# Fitting a nanobody to a putative acetyltransferase

The most distinctive residue at this site is a glycine. It sits in a β-strand of the target, a putative acetyltransferase from Fructilactobacillus fructivorans, where its lack of a side chain leaves room among greasy neighbors.

Target sequence: MADDEITIRAANSKDAAPLIKLMKQLSKESKNFTTDVQVDQLTAETEAQAIDAVNATGTNLIMVAVAGTKLIGVLSISQVAPTVGELGVAILSDYQDMGLGTYLIQEAIDWIANFSQLDELTLSVLKTNQGAFRLYKKLGFVVTGQDDHVIEMKMNIKKG

Starting nanobody: QVQLVESGGGLVQAGGSLRLSCAASGATFSIKAVTWFRQAPGKEREFVAAVTRNFFLTTYLPSVKGRFTISRDNAKNTVYLQMSSLKPEDTAVYYCGGSVLNVLGPLEGINYWGQGTQVTVSS

Numbering runs sequentially along each chain, with no antibody scheme. All structures and effects here are computer predictions, and none has been checked by experiment. Each mutant is built on the baseline, the best design so far, and compared with it.

## The pocket around Gly88

The first mutant combines Phe29Ser in CDR1, Phe55Thr in CDR2 and Leu104Tyr in CDR3. Phe29 lies against the target's Gln146, Val150 and Glu152, Phe55 fills a pocket lined by Met23, Val74, Gly88 and Val89, and Leu104 only grazes Asp36, Gln38 and Val39.

It underperforms badly in silico, with no reliable binding pose. Losing both aromatic rings is a plausible cause, though the mutations cannot be separated.

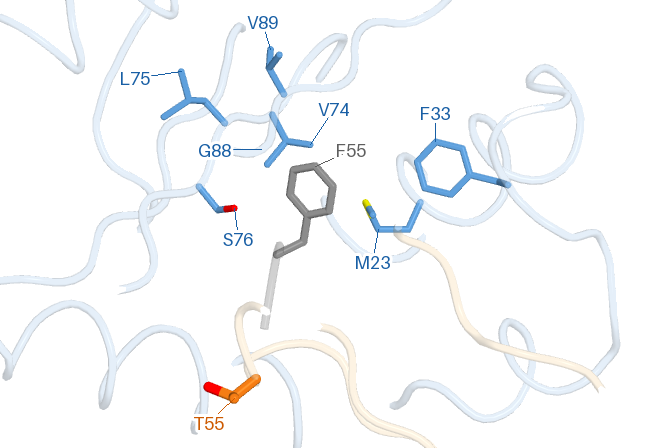
Phe55Thr overlaid on the earlier pose near Met23, Val74 and Gly88, with the old side chain gray, the new one orange and target residues blue. Here and below, any dashes link polar atoms that lie close in one sampled model; only those that persist from model to model count as bonds in the text.

Next come Lys32Asn, Asn54Arg and Thr58Ile. Lys32 hydrogen-bonds to the target's Ser124, Asn54 rests on Gly88, and Thr58 skims Leu42 and Thr46.

The trio is predicted to be beneficial and becomes the baseline. Arg54 forms a salt bridge with Glu86, while Ile58 leans on Thr46 and hydrogen-bonds through its backbone to Glu47. Asn32 has no lasting contact, so the new charge pair and helix contacts may together outweigh that loss.

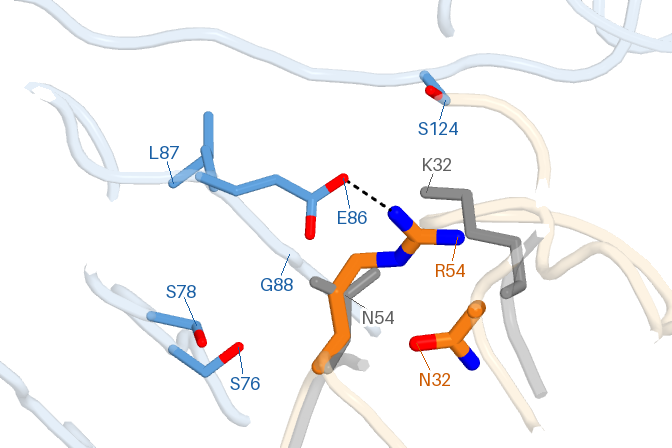
Asn54Arg and Lys32Asn, with the target's Glu86, Gly88 and Ser124.

Phe55His changes only the ring in the pocket, which now also reaches the target's Ala90. The mutation is predicted to be strongly deleterious. Histidine adds a hydrogen bond to Ser76 but loses Leu75, Val89 and Ala90. A smaller, polar ring probably fills this greasy space too poorly for a hydrogen bond to compensate.

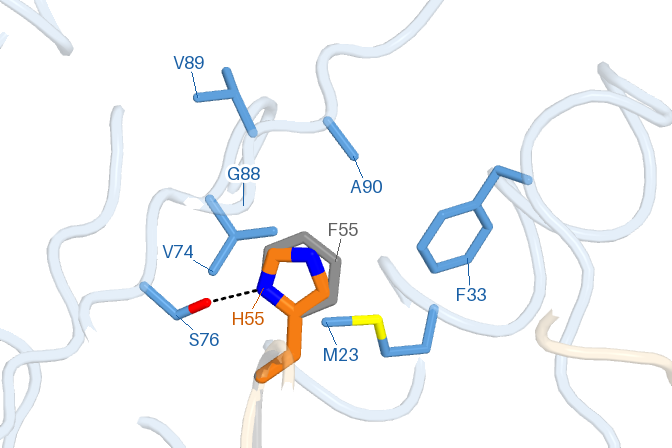
Phe55His among the target's Met23, Val74, Ser76 and Gly88.

## CDR3 and the helical flank

Val100Ile and Gly109Leu both enlarge CDR3. Val100 touches the target's Leu126, His149 and Val150, whereas Gly109 has no regular partner.

This mutant falls far short of the baseline in silico. Neither new side chain keeps a contact, and the binder's Tyr112 loses its hydrogen bond to Asp147. Extra bulk, or the loss of glycine's flexibility, may reshape the loop.

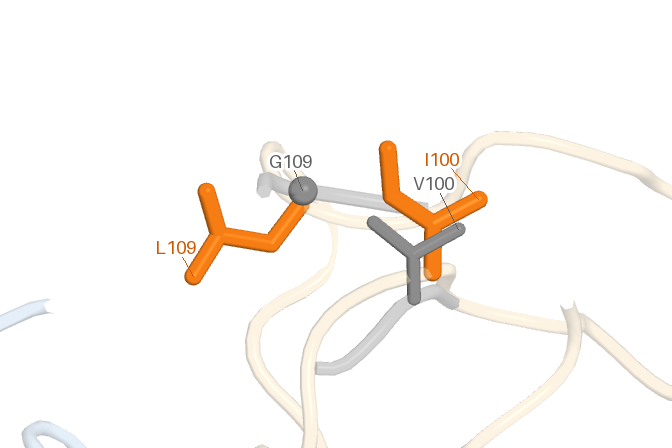
Val100Ile and Gly109Leu, with the old binder overlaid on the new pose and no target residue near enough to draw.

Another mutant carries Leu57Arg, Leu104Phe and Asn111Glu. Leu57 nestles against the target's Met23 and Leu42, Leu104 has no stable contact in this baseline, and Asn111 brushes His149.

The predicted effect is severely deleterious. Arg57 keeps Met23 but loses Leu42, the binder's Ile58 lets go of Thr46 and Glu47, and Phe104 and Glu111 make only glancing contacts. A charge in a hydrophobic spot is the likeliest culprit, though it is not tested alone.

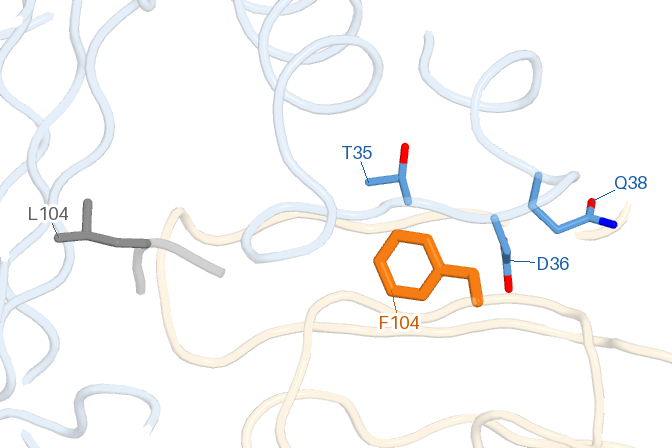
Leu104Phe near the target's Thr35, Asp36 and Gln38, with the old binder overlaid on the new pose.

Ile58Tyr alters the CDR2 residue that meets the target's helix at Thr46 and Glu47. It outperforms the baseline in silico and is carried forward. Tyrosine preserves those contacts and extends to Ala50, a turn further along. Its flat ring likely covers more of the helix than isoleucine can.

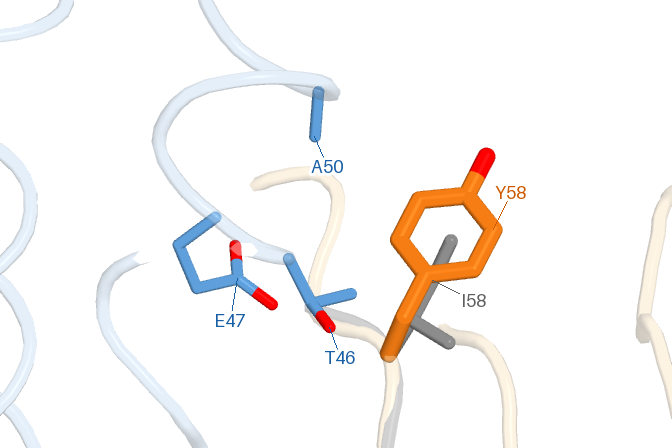
Ile58Tyr beside the target's Thr46, Glu47 and Ala50.

One position earlier, Leu57Pro replaces the side chain touching the target's Met23 and Leu42. The mutant underperforms heavily in silico, and no dependable pose emerges. Proline shortens the hydrophobic reach and constrains the backbone, which could also displace the neighboring CDR2 aromatics.

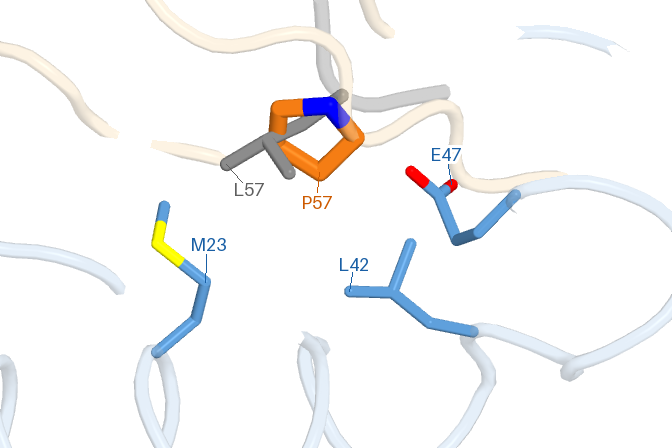
Leu57Pro with the target's Met23, Leu42 and Glu47.

## The strands and adjoining loops

Ser30Pro comes paired with Phe56Trp. Ser30 hydrogen-bonds to the target's Asp147, and Phe56 sits against Val54, Asn60, Ile62, Ile77 and Ser78.

Together they are predicted to be highly deleterious. The pose shifts, Pro30 loses the Asp147 bond, and the binder's Phe29 loses its backbone bond to Ser124. Trp56 gains a hydrogen bond to Ser78 but leaves Ile77. Either a stiffened CDR1 or an oversized ring could be responsible.

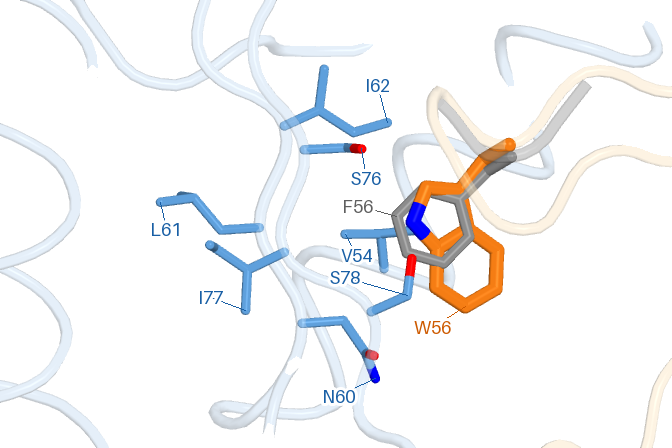
Phe56Trp among the target's Val54, Asn60, Ile62 and Ser78.

In CDR3, Val100Pro and Pro106Asp add one proline and remove another. Val100 contacts the target's His149 and Val150, and Pro106 rests on Val37.

The pair outperforms the baseline in silico and replaces it. Both positions keep their partners, and Asp106 adds a hydrogen bond to Thr35. Between them, the binder's Asn102 gains hydrogen bonds with Phe33 and Thr34, and Leu104 settles against Val39. The loop seems to adopt a better-fitting shape, though neither mutation can claim that alone.

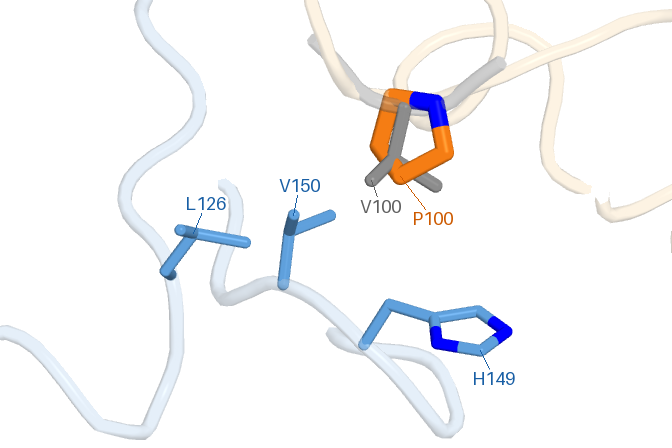
Val100Pro next to the target's Leu126, His149 and Val150.

Thr59Ser and Leu101Ile follow. Thr59 touches the target's Gln41 and Leu42, while Leu101 spans Asn32 and Leu126.

The combination is predicted to be neutral, so the baseline stays. Ser59 gives up Leu42, and Ile101 adds Thr34 to the existing partners. These conservative changes may each matter little, or they may cancel.

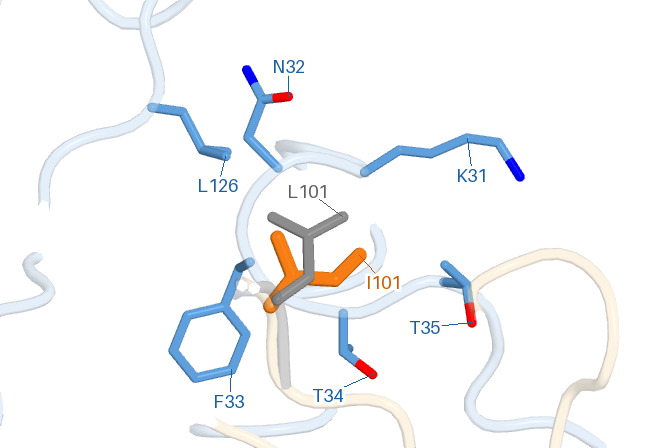
Leu101Ile with the target's Asn32, Thr34 and Leu126.

## From Phe33 to the helix, and across to Val150

Leu57Ile and Leu104Asn change two leucines that share the target's Leu42. Leu57 also meets Met23, and Leu104 now reaches Gln38 and Val39.

In silico, this mutant underperforms. Ile57 retains its partners, but Asn104 makes no lasting contact. The binder's Asn102 also loses hydrogen bonds to Phe33, and Tyr58 its bond to Glu47. A polar side chain may be unable to hold CDR3 against this hydrophobic patch, although Ile57 could contribute.

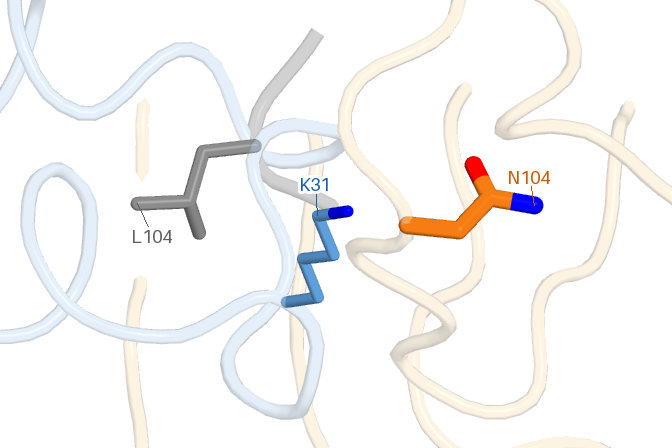
Leu104Asn with the target's Lys31, the old binder overlaid on the new pose.

Ser30His puts a ring where serine hydrogen-bonds to the target's Asp147. The change is predicted to be deleterious. Histidine keeps that bond and adds contact with Val150, but the binder's Pro100 loses His149, and Arg53 and Asn102 lose hydrogen bonds to Ser78 and Phe33. The larger residue may win local contact by nudging the other loops out of place.

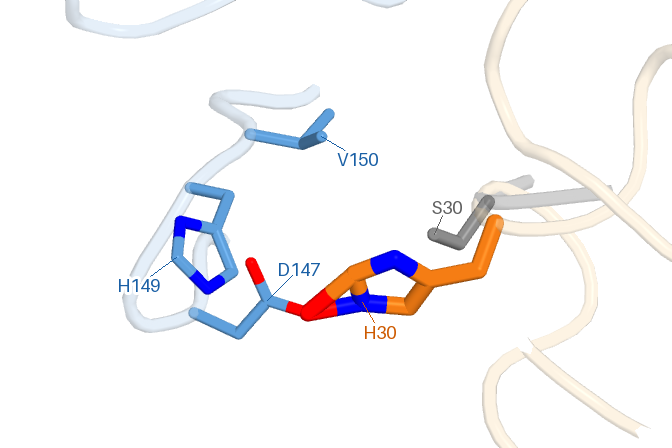
Ser30His beside the target's Asp147, His149 and Val150.

Pro100Asn, Leu101Ile and Leu104Ile all fall in CDR3. Pro100 touches the target's His149 and Val150, Leu101 touches Asn32 and Leu126, and Leu104 covers Gln38, Val39 and Leu42.

The triple mutant underperforms in silico. Asn100 loses His149, Ile101 loses Asn32 and Ile104 loses Val39. Since Leu101Ile appeared earlier in a neutral pair, suspicion leans toward the other two, which may loosen the loop's fit.

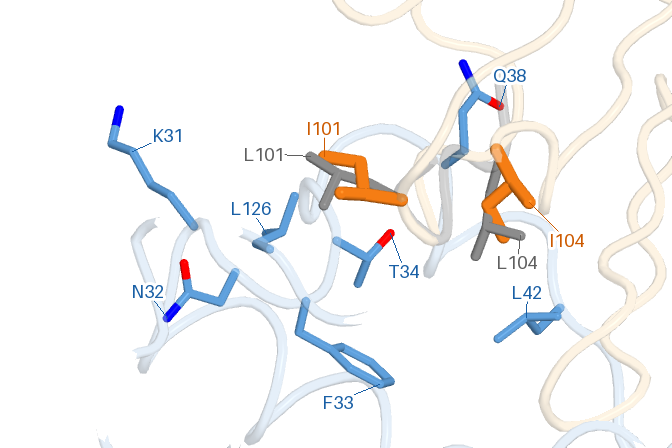
Leu104Ile and Leu101Ile with the target's Asn32, Gln38, Leu42 and Leu126.

Ala27Arg arrives with Tyr58Ser and Thr59Ile. Ala27 skims the target's Asp147, Tyr58 lies along Thr46, Glu47 and Ala50, and Thr59 meets Gln41 and Leu42.

A deleterious effect is predicted. Arg27 gains a hydrogen bond to the backbone of Gln146 and Ile59 adds Gln38, but Ser58 hardly reaches the helix. Losing the tyrosine probably costs more than those additions return, in keeping with its earlier advantage over isoleucine.

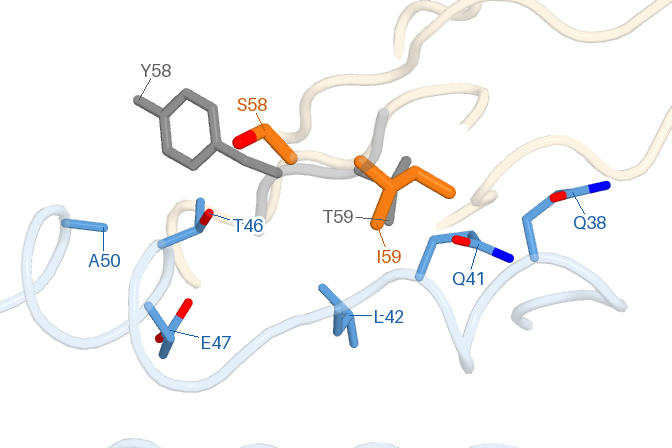
Thr59Ile and Tyr58Ser along the target's Gln41, Leu42, Thr46 and Ala50.

Asn102Phe swaps out the CDR3 residue that hydrogen-bonds to the target's Phe33 and Thr34. It underperforms the baseline in silico. The new ring touches Phe33, but the hydrogen bonds disappear, including those made by the binder's backbone. Asparagine's amide likely pins the loops together in a way a ring cannot.

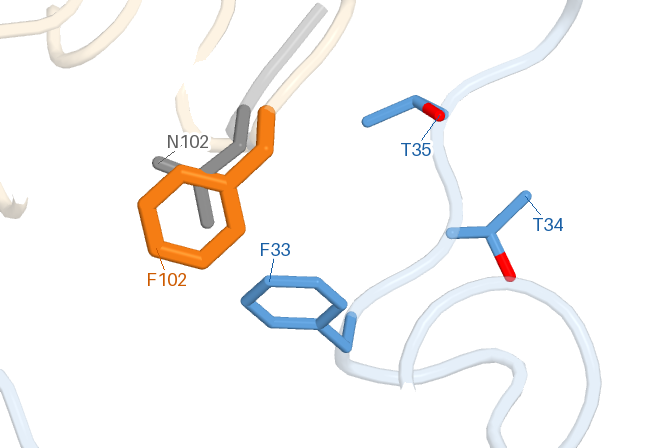
Asn102Phe with the target's Phe33, Thr34 and Thr35.

Phe29His changes the CDR1 ring that lies across the target's Gln146, Asp147, Val150 and Glu152, and whose backbone bonds to Ser124. This is predicted to be deleterious. Histidine retains only Glu152, and several CDR3 contacts also lapse. Phenylalanine's broader, nonpolar face probably seats CDR1 more securely.

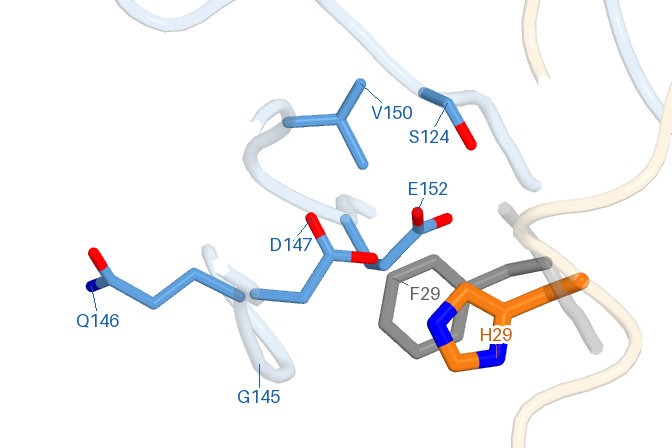
Phe29His near the target's Ser124, Gln146, Val150 and Glu152.

## The whole interface

The best design carries Lys32Asn, Asn54Arg, Thr58Tyr (by way of isoleucine), Val100Pro and Pro106Asp. It far outperforms the starting nanobody in silico, and its interface is predicted with confidence.

Best design: QVQLVESGGGLVQAGGSLRLSCAASGATFSINAVTWFRQAPGKEREFVAAVTRRFFLYTYLPSVKGRFTISRDNAKNTVYLQMSSLKPEDTAVYYCGGSPLNVLGDLEGINYWGQGTQVTVSS

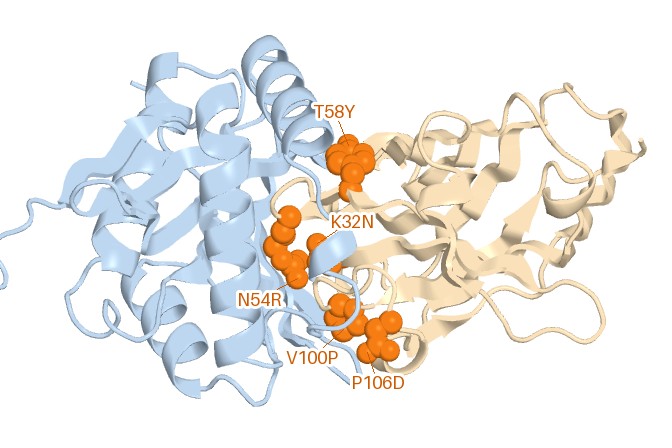
The complete complex, with the target pale blue, the binder pale orange and side chains that differ from the start as orange spheres.

The predictions favor a hydrophobic core in CDR2: Phe55 in the pocket over the target's Gly88, Phe56 against Val54 and Ile62, Leu57 on Met23 and Leu42, and Tyr58 along the helix. Beside it, the binder's Arg53 and Arg54 supply positive charge for Glu86.

In CDR1, they favor Phe29 over the target's Val150 and a small hydrogen-bonding Ser30 for Asp147. In CDR3, they favor compact Pro100 by His149, an aliphatic residue at 101 by Leu126, Asn102 bonded to the backbone of Phe33, Leu104 against Val39 and Asp106 bonded to Thr35. Support is firmest for binder positions 29, 30, 55, 57, 58 and 102, each of which was changed alone.

They argue against polar replacements for Phe29 and Phe55, proline at 57, bulk at 30 and trading Asn102's amide for a ring. An added hydrogen bond or contact is not expected to help when it unsettles the fit elsewhere.